# Shaping a minibinder against ribosomal protein bL21c

An isoleucine on an exposed strand of the large ribosomal subunit protein bL21c offers a binder two things at once: a backbone to pair with and a hydrophobic side chain to bury. Our 63-residue minibinder starts out lying along that strand, with a helix across the neighbouring surface. All structures and binding effects here are computed predictions, not measurements.

Target sequence: MKTKTYAIIEIGGKQLFIKKNYFYDINHINSQIGSIISLNKILLIQRNKLILIGKPYLKSVIIEAEILKHFQEKKILVLKMKRKKKQKRKQGYRNKLTRIFISNILLTNTFH

Starting binder: EDAYIVDEEDYEKLEKFNPKQLILLVEILKLAKDLSDEEFRKVLRKMIKVLMKEIKKEEEEEQ

A model of the two together, with the target as the first chain:
Amino acid sequence: MKTKTYAIIEIGGKQLFIKKNYFYDINHINSQIGSIISLNKILLIQRNKLILIGKPYLKSVIIEAEILKHFQEKKILVLKMKRKKKQKRKQGYRNKLTRIFISNILLTNTFH
Amino acid sequence: EDAYIVDEEDYEKLEKFNPKQLILLVEILKLAKDLSDEEFRKVLRKMIKVLMKEIKKEEEEEQ
């Protein structure tokens, strides 16, 4: 039997499946690199055989994330639009991203 | 306080879901936030049936 812990959170209007000790790239957040933030929109958590679903958000869960870096991902979506200037200049969208590391997933209302 | 605890029968079914199916499930359950726990459980079980059918279909197409 493998124990497992994961959560589904809402951040930046998107849902994200997360696990402790993994990193994820999300839409940019204005937080300093190295700071630790608390995620407050937690939709579901599983800890071993216990699954809790929020209505709509869980209050008894603390998820801490560390800001690892901020970067830009260049996404040029050129769909058959062979305009000479657009293609050459590649002034497409740049997604600002923040990489976060999930350092803790804690359930504060334990059933011991 | 506002947490719904999933019972063992439903847990056994939910553990088969992949992350995308779990995300879809919680998105729909968010719409049921104001329901009683009994009504919420009915929505949960209905969604489990729908998503389990999708899982079986995907397994059959895996050739």
């Amino acid at each position: 039997m493998k124990t497992k812990t994961y959560a589904i959170i809402e951040i930046g209007g998107k849902q994200l499946f997360i696990k402790k000790n993994y990193f994820y790239d999300i839409n940019h957040i204005n937080s300093q690199i190295g700071s630790i933030i608390s995620l407050n929109k937690i939709l579901l958590i599983q800890r071993n055989k216990l699954i809790l679903i929020g209505k709509p958000y869980l209050k008894s869960v603390i998820i801490e994330a560390e800001i690892l870096k901020h970067f830009q991902e260049k996404k040029i979506l050129v769909l058959k639009m062979k305009r000479k200037k657009k293609q050459k200049r590649k002034q497409g969208y740049r997604n600002k991203l923040t990489r976060i590391f999930i350092s803790n997933i804690l359930l504060t209302n334990t059933f011991h | 306080e506002d947490a719904y605890i999933v019972d063992e029968e439903d847990y056994e079914k939910l553990e088969k879901f992949n992350p995308k199916q779990l995300i879809l499930l919680v998105e729909i359950l968010k719409l049921a936030k104001d329901l009683s726990d009994e009504e919420f459980r009915k929505v949960l079980r209905k969604m489990i049936k729908v998503l389990m059918k999708e899982i079986k279909k995907e397994e059959e197409e895996e050739q």

Each step makes substitutions in the binder and is compared with the baseline, the best design so far.

## Step 1: D2N, Y4F, Y11F, K33A

Are these substitutions favourable for binding?

Result: Yes, they are predicted to be favourable, and all carry forward into a new baseline.

The binder's N2 keeps its backbone hydrogen bond to target K55, and now also packs against it and bonds to the backbone of target Y57. Binder F4 adds target K55 to its I53 contact, while F11 adds target Q46 to K49 and I51. Binder A33 rests on target K55 and P56, as the lysine did. Closer packing may explain the gain, but no single substitution can claim it.

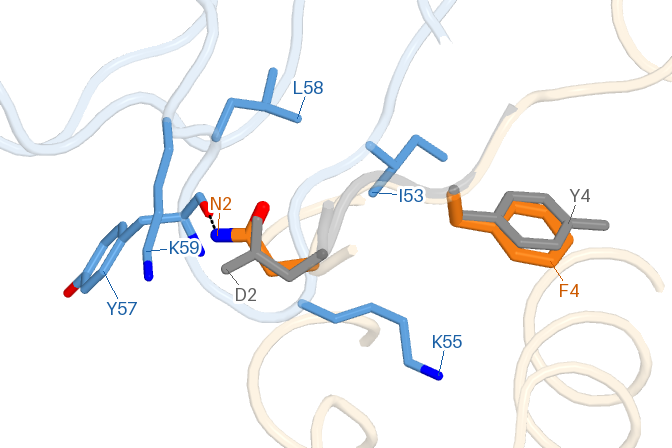
D2N and Y4F near target I53, K55 and Y57, with old side chains gray, new ones orange and target residues blue. Each close-up shows one of several predicted models, with close polar atoms joined by dashes; only those that persist from model to model count as bonds in the text.

## Step 2: P19G, L22M, K30L, L35F

Is this set an upgrade?

Result: No, it is a predicted sidegrade, so the baseline stays.

In the second helix, G19 nearly loses target F17, and M22 moves from target Y6 to L44. Binder L30 trades a salt bridge to target E10 and contacts with Y57 for packing on L43 and P56, which may compensate. Binder F35 keeps the backbone bond to target K55.

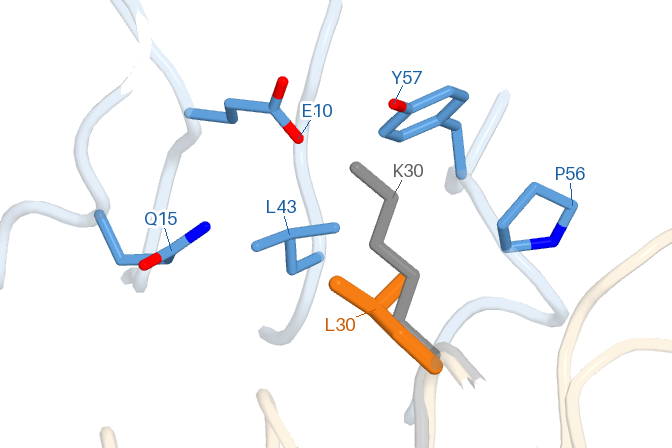
K30L among target E10, L43, P56 and Y57.

## Step 3: N2E, V6M, A33W, L35Q

True or false: these substitutions would cost the binder some binding.

Result: True, with a large predicted loss.

The backbone bonds from binder positions 2, 6 and 35 survive, and W33 still meets target K55 and P56. But E2 loses asparagine's extra contacts with target K55 and Y57, M6 loses target I53, and binder F4 slips off target K55. Strand pairing alone seems insufficient without close side-chain packing.

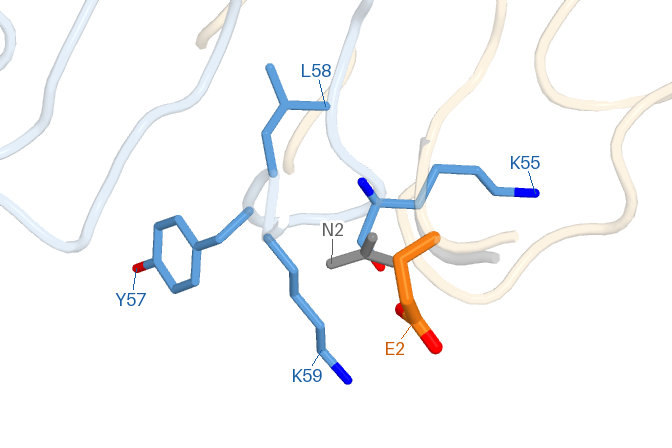
N2E beside target K55 and Y57.

## Step 4: F4L, I23W

Could this pair boost binding?

Result: No, it is predicted to reduce binding.

In the binder's strand, L4 keeps its backbone bond but stops packing on target I53 and K55. In the second helix, W23 leaves target I8 for packing and a backbone bond with Q15, and binder K30 loses target Y57. Tryptophan may be too bulky here, though either substitution could be responsible.

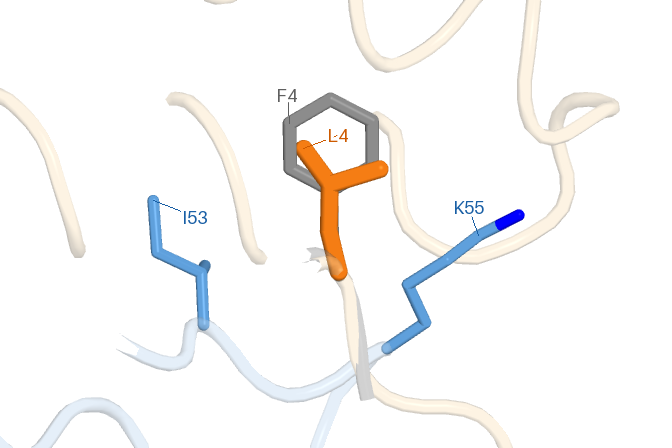
F4L beside target I53 and K55.

## Step 5: P19M, I23L, E27N, F40P

If the binder carried these, would binding get stronger?

Result: No, it is expected to weaken instead.

Binder M19 keeps target F17, and L23 adds target Q15 and F17 to I8, but N27 only grazes target Q15. Binder P40 loses the phenylalanine's contact with target I53, and proline may also distort the third helix. That could explain why binder residues 11, 30 and 33 loosen their hold too.

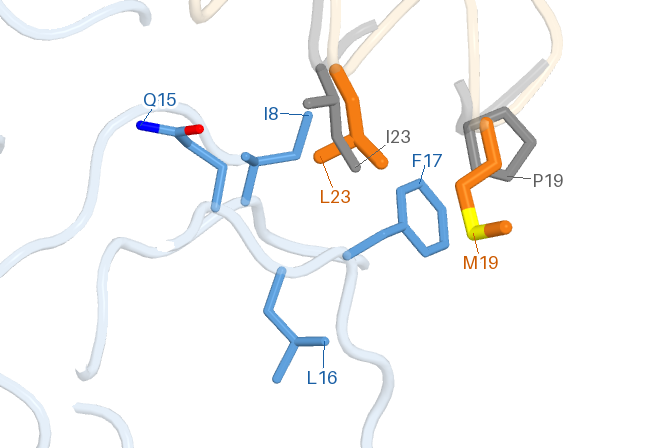
I23L and P19M near target I8, Q15 and F17.

## Step 6: A3V, K30R

Does this variant show enhanced affinity over the baseline?

Result: No, predicted affinity is comparable.

Binder V3, in the strand, swaps target F111 for L52 and L58. Binder R30 preserves the positive charge and the salt bridge to target E10, while exchanging target Y57 for L43. Both look like even trades.

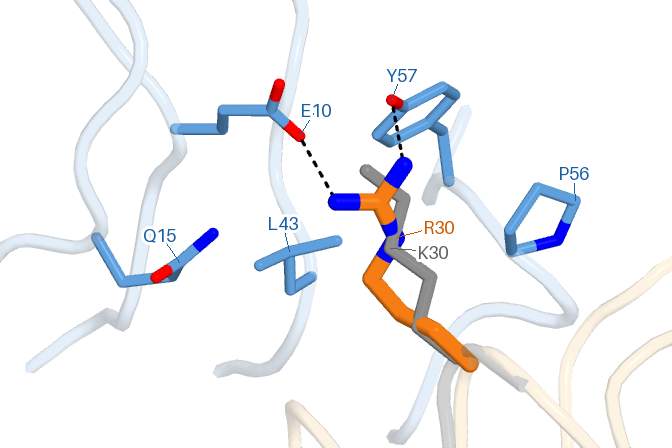
K30R near target E10, L43 and Y57.

## Step 7: V26I, E27R

Is this pair a favourable change?

Result: It is predicted to be neutral.

Binder I26 covers the same hydrophobic patch as valine, target I8, L43 and L44. Binder R27 hydrogen-bonds to target Q15 where glutamate packed, and binder L22 picks up target F17. The patch apparently has room for a slightly larger side chain.

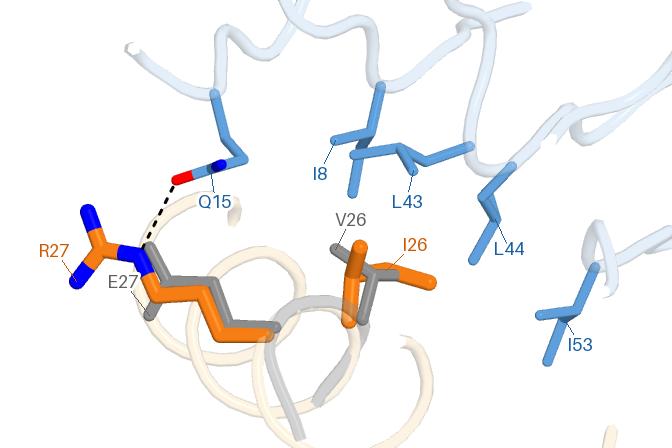
V26I and E27R near target I8, Q15, L43 and L44.

## Step 8: F4Y, E27F

Are these an upgrade?

Result: No, the prediction is more of a sidegrade.

Binder Y4 matches phenylalanine's contacts with target I53 and K55, so the hydroxyl seems to matter little. Binder F27 hardly reaches target Q15, suggesting that this contact is dispensable.

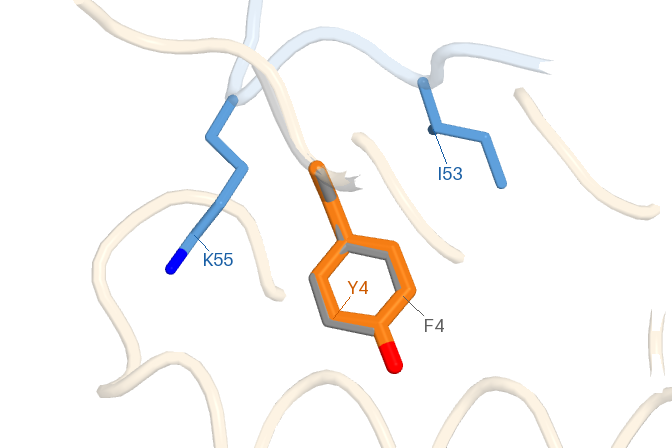
F4Y against target I53 and K55.

## Step 9: F4V, I5V

True or false: this pair would cost binding.

Result: False; predicted binding is retained.

Binder V4 stops packing on target I53 but keeps the backbone bond and still touches target K55. Binder V5 holds target L52 and releases F111. Valine suits strands well, which may offset its smaller size.

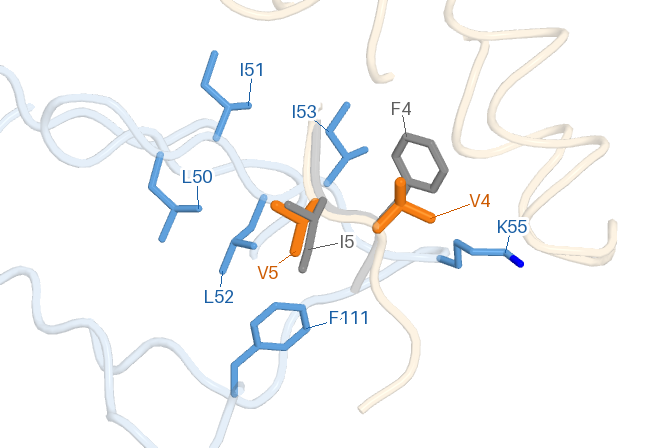
F4V and I5V near target L52, I53, K55 and F111.

## Step 10: I5L, L22N, E27W, S36V

Could this set strengthen binding?

Result: No, predicted binding falls sharply.

In the baseline, binder I5 meets target L52 and F111, L22 meets Y6, E27 meets Q15, and S36 brushes K55. The variant cannot be placed reliably on the target, so there are no new contacts to explain the drop. Polar asparagine at hydrophobic position 22 is one suspect.

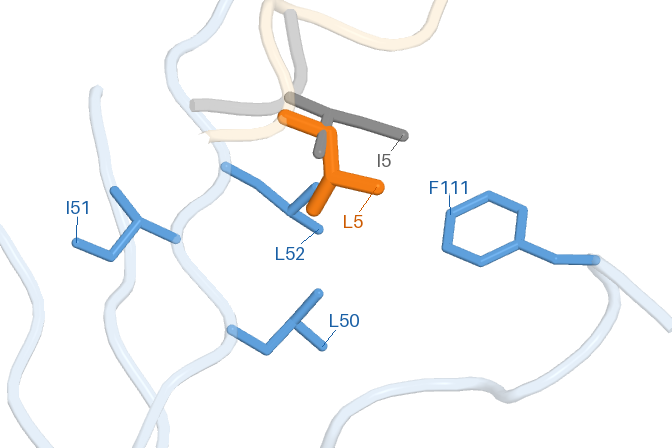
I5L with target L52 and F111.

## Step 11: F11Y, E27R

Would binding get stronger with these?

Result: No, it is expected to stay about the same.

In the first helix, Y11 loses target Q46 but keeps K49 and I51, so either aromatic ring seems adequate. Binder R27 packs on target Q15 as glutamate did, despite the reversed charge.

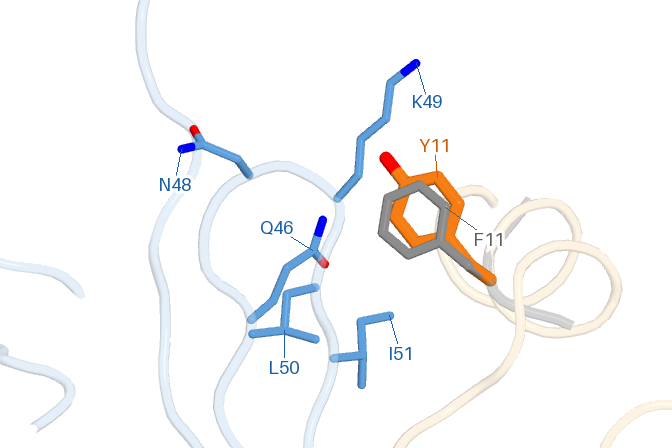
F11Y near target Q46, K49 and I51.

## Step 12: E1S, K30R

Does this variant have enhanced affinity?

Result: Yes, predicted affinity is enhanced, and both substitutions join the baseline.

Binder R30 again keeps the salt bridge to target E10 and exchanges Y57 for L43. Neither residue at the binder's first position touches the target steadily. Since K30R gives no gain alongside A3V in step 6, the contacts do not explain this improvement.

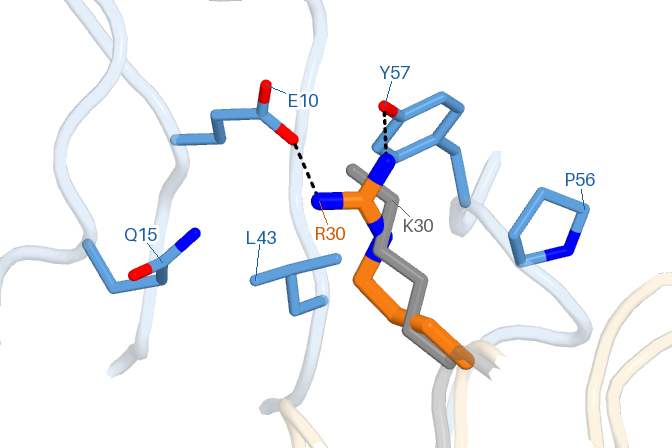
K30R near target E10, L43 and Y57.

## Step 13: V6L, F11A, L29E, L44I

Are these favourable for binding?

Result: No, they are predicted to be strongly unfavourable.

Binder L6 loses target I53, and binder I44, in the third helix, retreats from it. Binder E29 puts a charge against that same isoleucine, where leucine used to sit. Binder A11 keeps only target I51, losing Q46 and K49. A new salt bridge from binder E15 to target K4 apparently cannot repay the damage to the hydrophobic core.

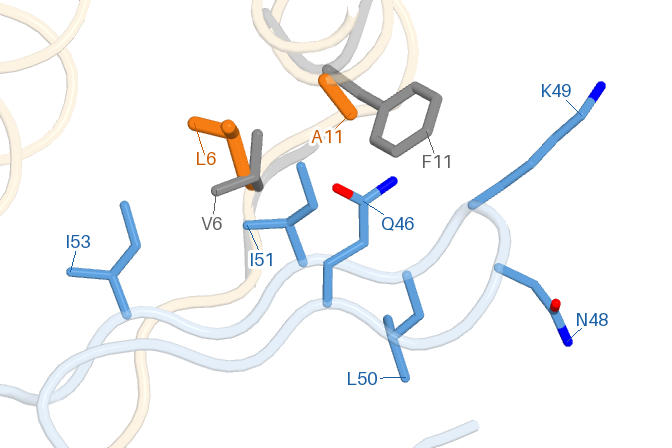
F11A and V6L near target Q46, K49, I51 and I53.

## Step 14: N2G, F4M, I5E, L22F

Is this combination an upgrade?

Result: No, it is a predicted downgrade.

Binder G2 and M4 keep their backbone bonds, but M4 no longer packs on target I53 or K55. Binder E5 sets a charge against target L50 and L52. Binder F22 spreads from target Y6 onto I8, F17 and L44, while binder I23 loses target I8 and F11 loses Q46. A poorer fit along the strand may outweigh the new ring's packing.

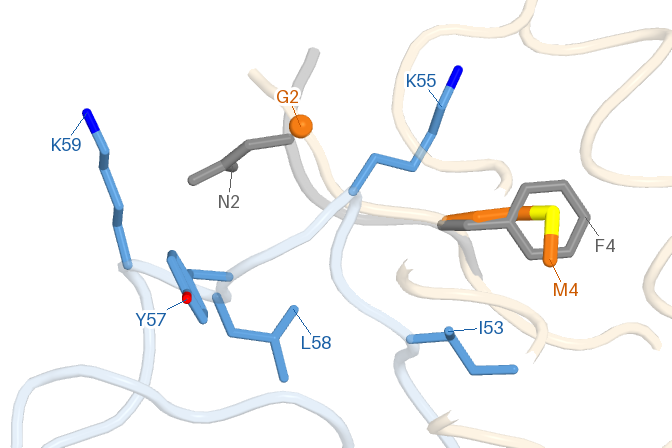
N2G and F4M near target I53 and K55.

## Step 15: I5V, L14I, R30Q, K56E

True or false: these would cost binding.

Result: False; binding is predicted to hold.

Binder V5 and I14 keep their respective contacts with target L52 and I51, and binder position 56 has no steady contact either way. Binder Q30 retains target L43 but loses the salt bridge to E10, which, as in step 2, appears optional.

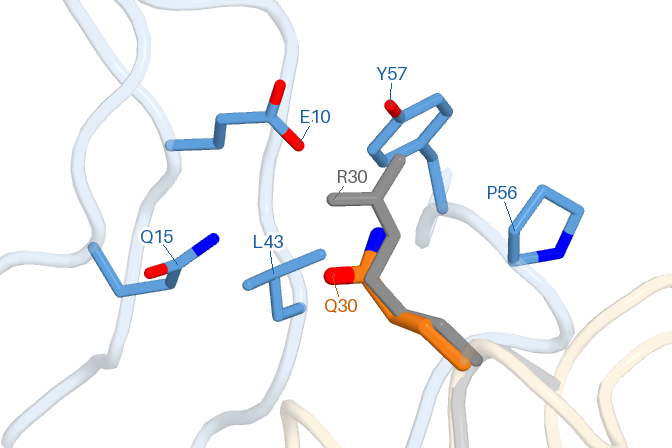
R30Q near target E10 and L43.

## Step 16: I5V, V26I

Could this pair boost binding?

Result: No, predicted binding stays level.

Binder V5 still meets target L52, while I26 keeps target L43 and L44 but drops I8. Valine and isoleucine, both branched and hydrophobic, seem interchangeable at these positions.

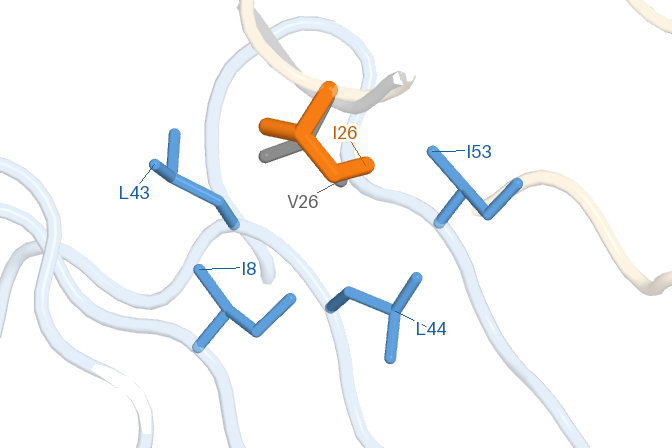
V26I near target I8, L43 and L44.

## Step 17: N2Q, F11H, I23A, A33G

With these substitutions, would binding get stronger?

Result: No, it is expected to weaken greatly.

Binder Q2 keeps its backbone bond to target K55. Binder H11 keeps target K49 and I51 and bonds to K49's backbone, but loses Q46. Binder A23 pulls away from target I8, and G33 from target K55 and P56. Binder E15 and R30 gain target Q46 and Y57 respectively, but the gaps left by smaller side chains probably matter more.

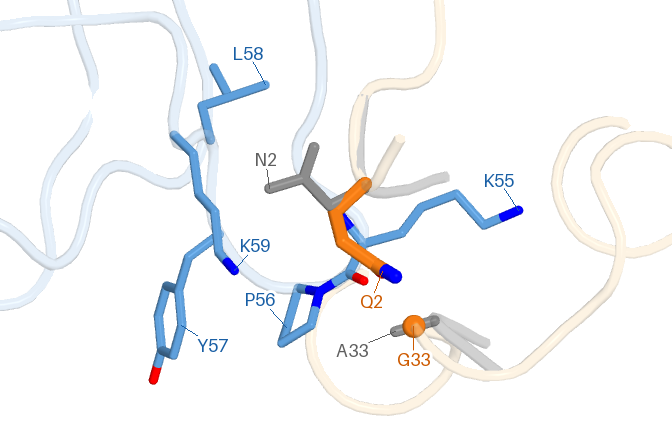
N2Q and A33G near target K55, P56 and Y57.

## The final design

The best design comes from step 12. It carries E1S, D2N, Y4F, Y11F, K30R and K33A, and is predicted to bind better than the starting binder, with a confidently modelled interface.

Final binder: SNAFIVDEEDFEKLEKFNPKQLILLVEILRLAADLSDEEFRKVLRKMIKVLMKEIKKEEEEEQ

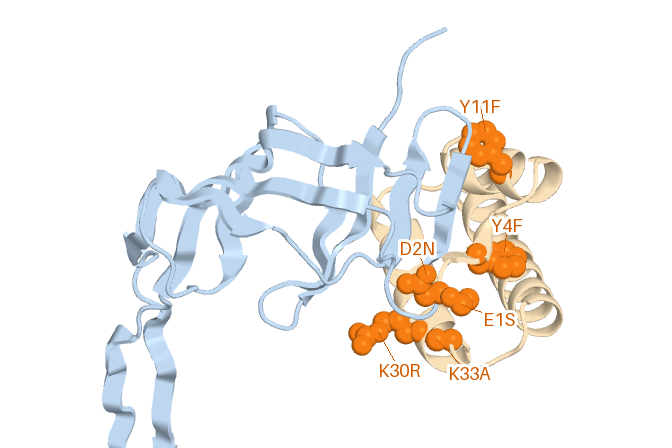
The final complex, with the target pale blue, the binder pale orange and side chains that differ from the start as orange spheres.

## What this target wants

The predictions favor a binder whose positions 2, 4 and 6 pair, backbone to backbone, with target K55, I53 and I51. Around target I53 they favor hydrophobic side chains: the binder's V6, L29, F40 and L44. Binder position 4 accepts phenylalanine, tyrosine or valine, all of which reach target K55, and position 11 accepts phenylalanine or tyrosine over target I51.

Binder positions 5 and 26 suit valine or isoleucine, and the best design keeps isoleucine at 23 against target I8. Positions 27 and 30 are more forgiving, and the salt bridge to target E10 seems negotiable.

Because substitutions come in groups, the cautions are inferences. The predictions argue against charges facing target L52 or I53, longer side chains at binder position 6, proline at 40, and shrinking positions 11, 23 or 33 until they lose their packing.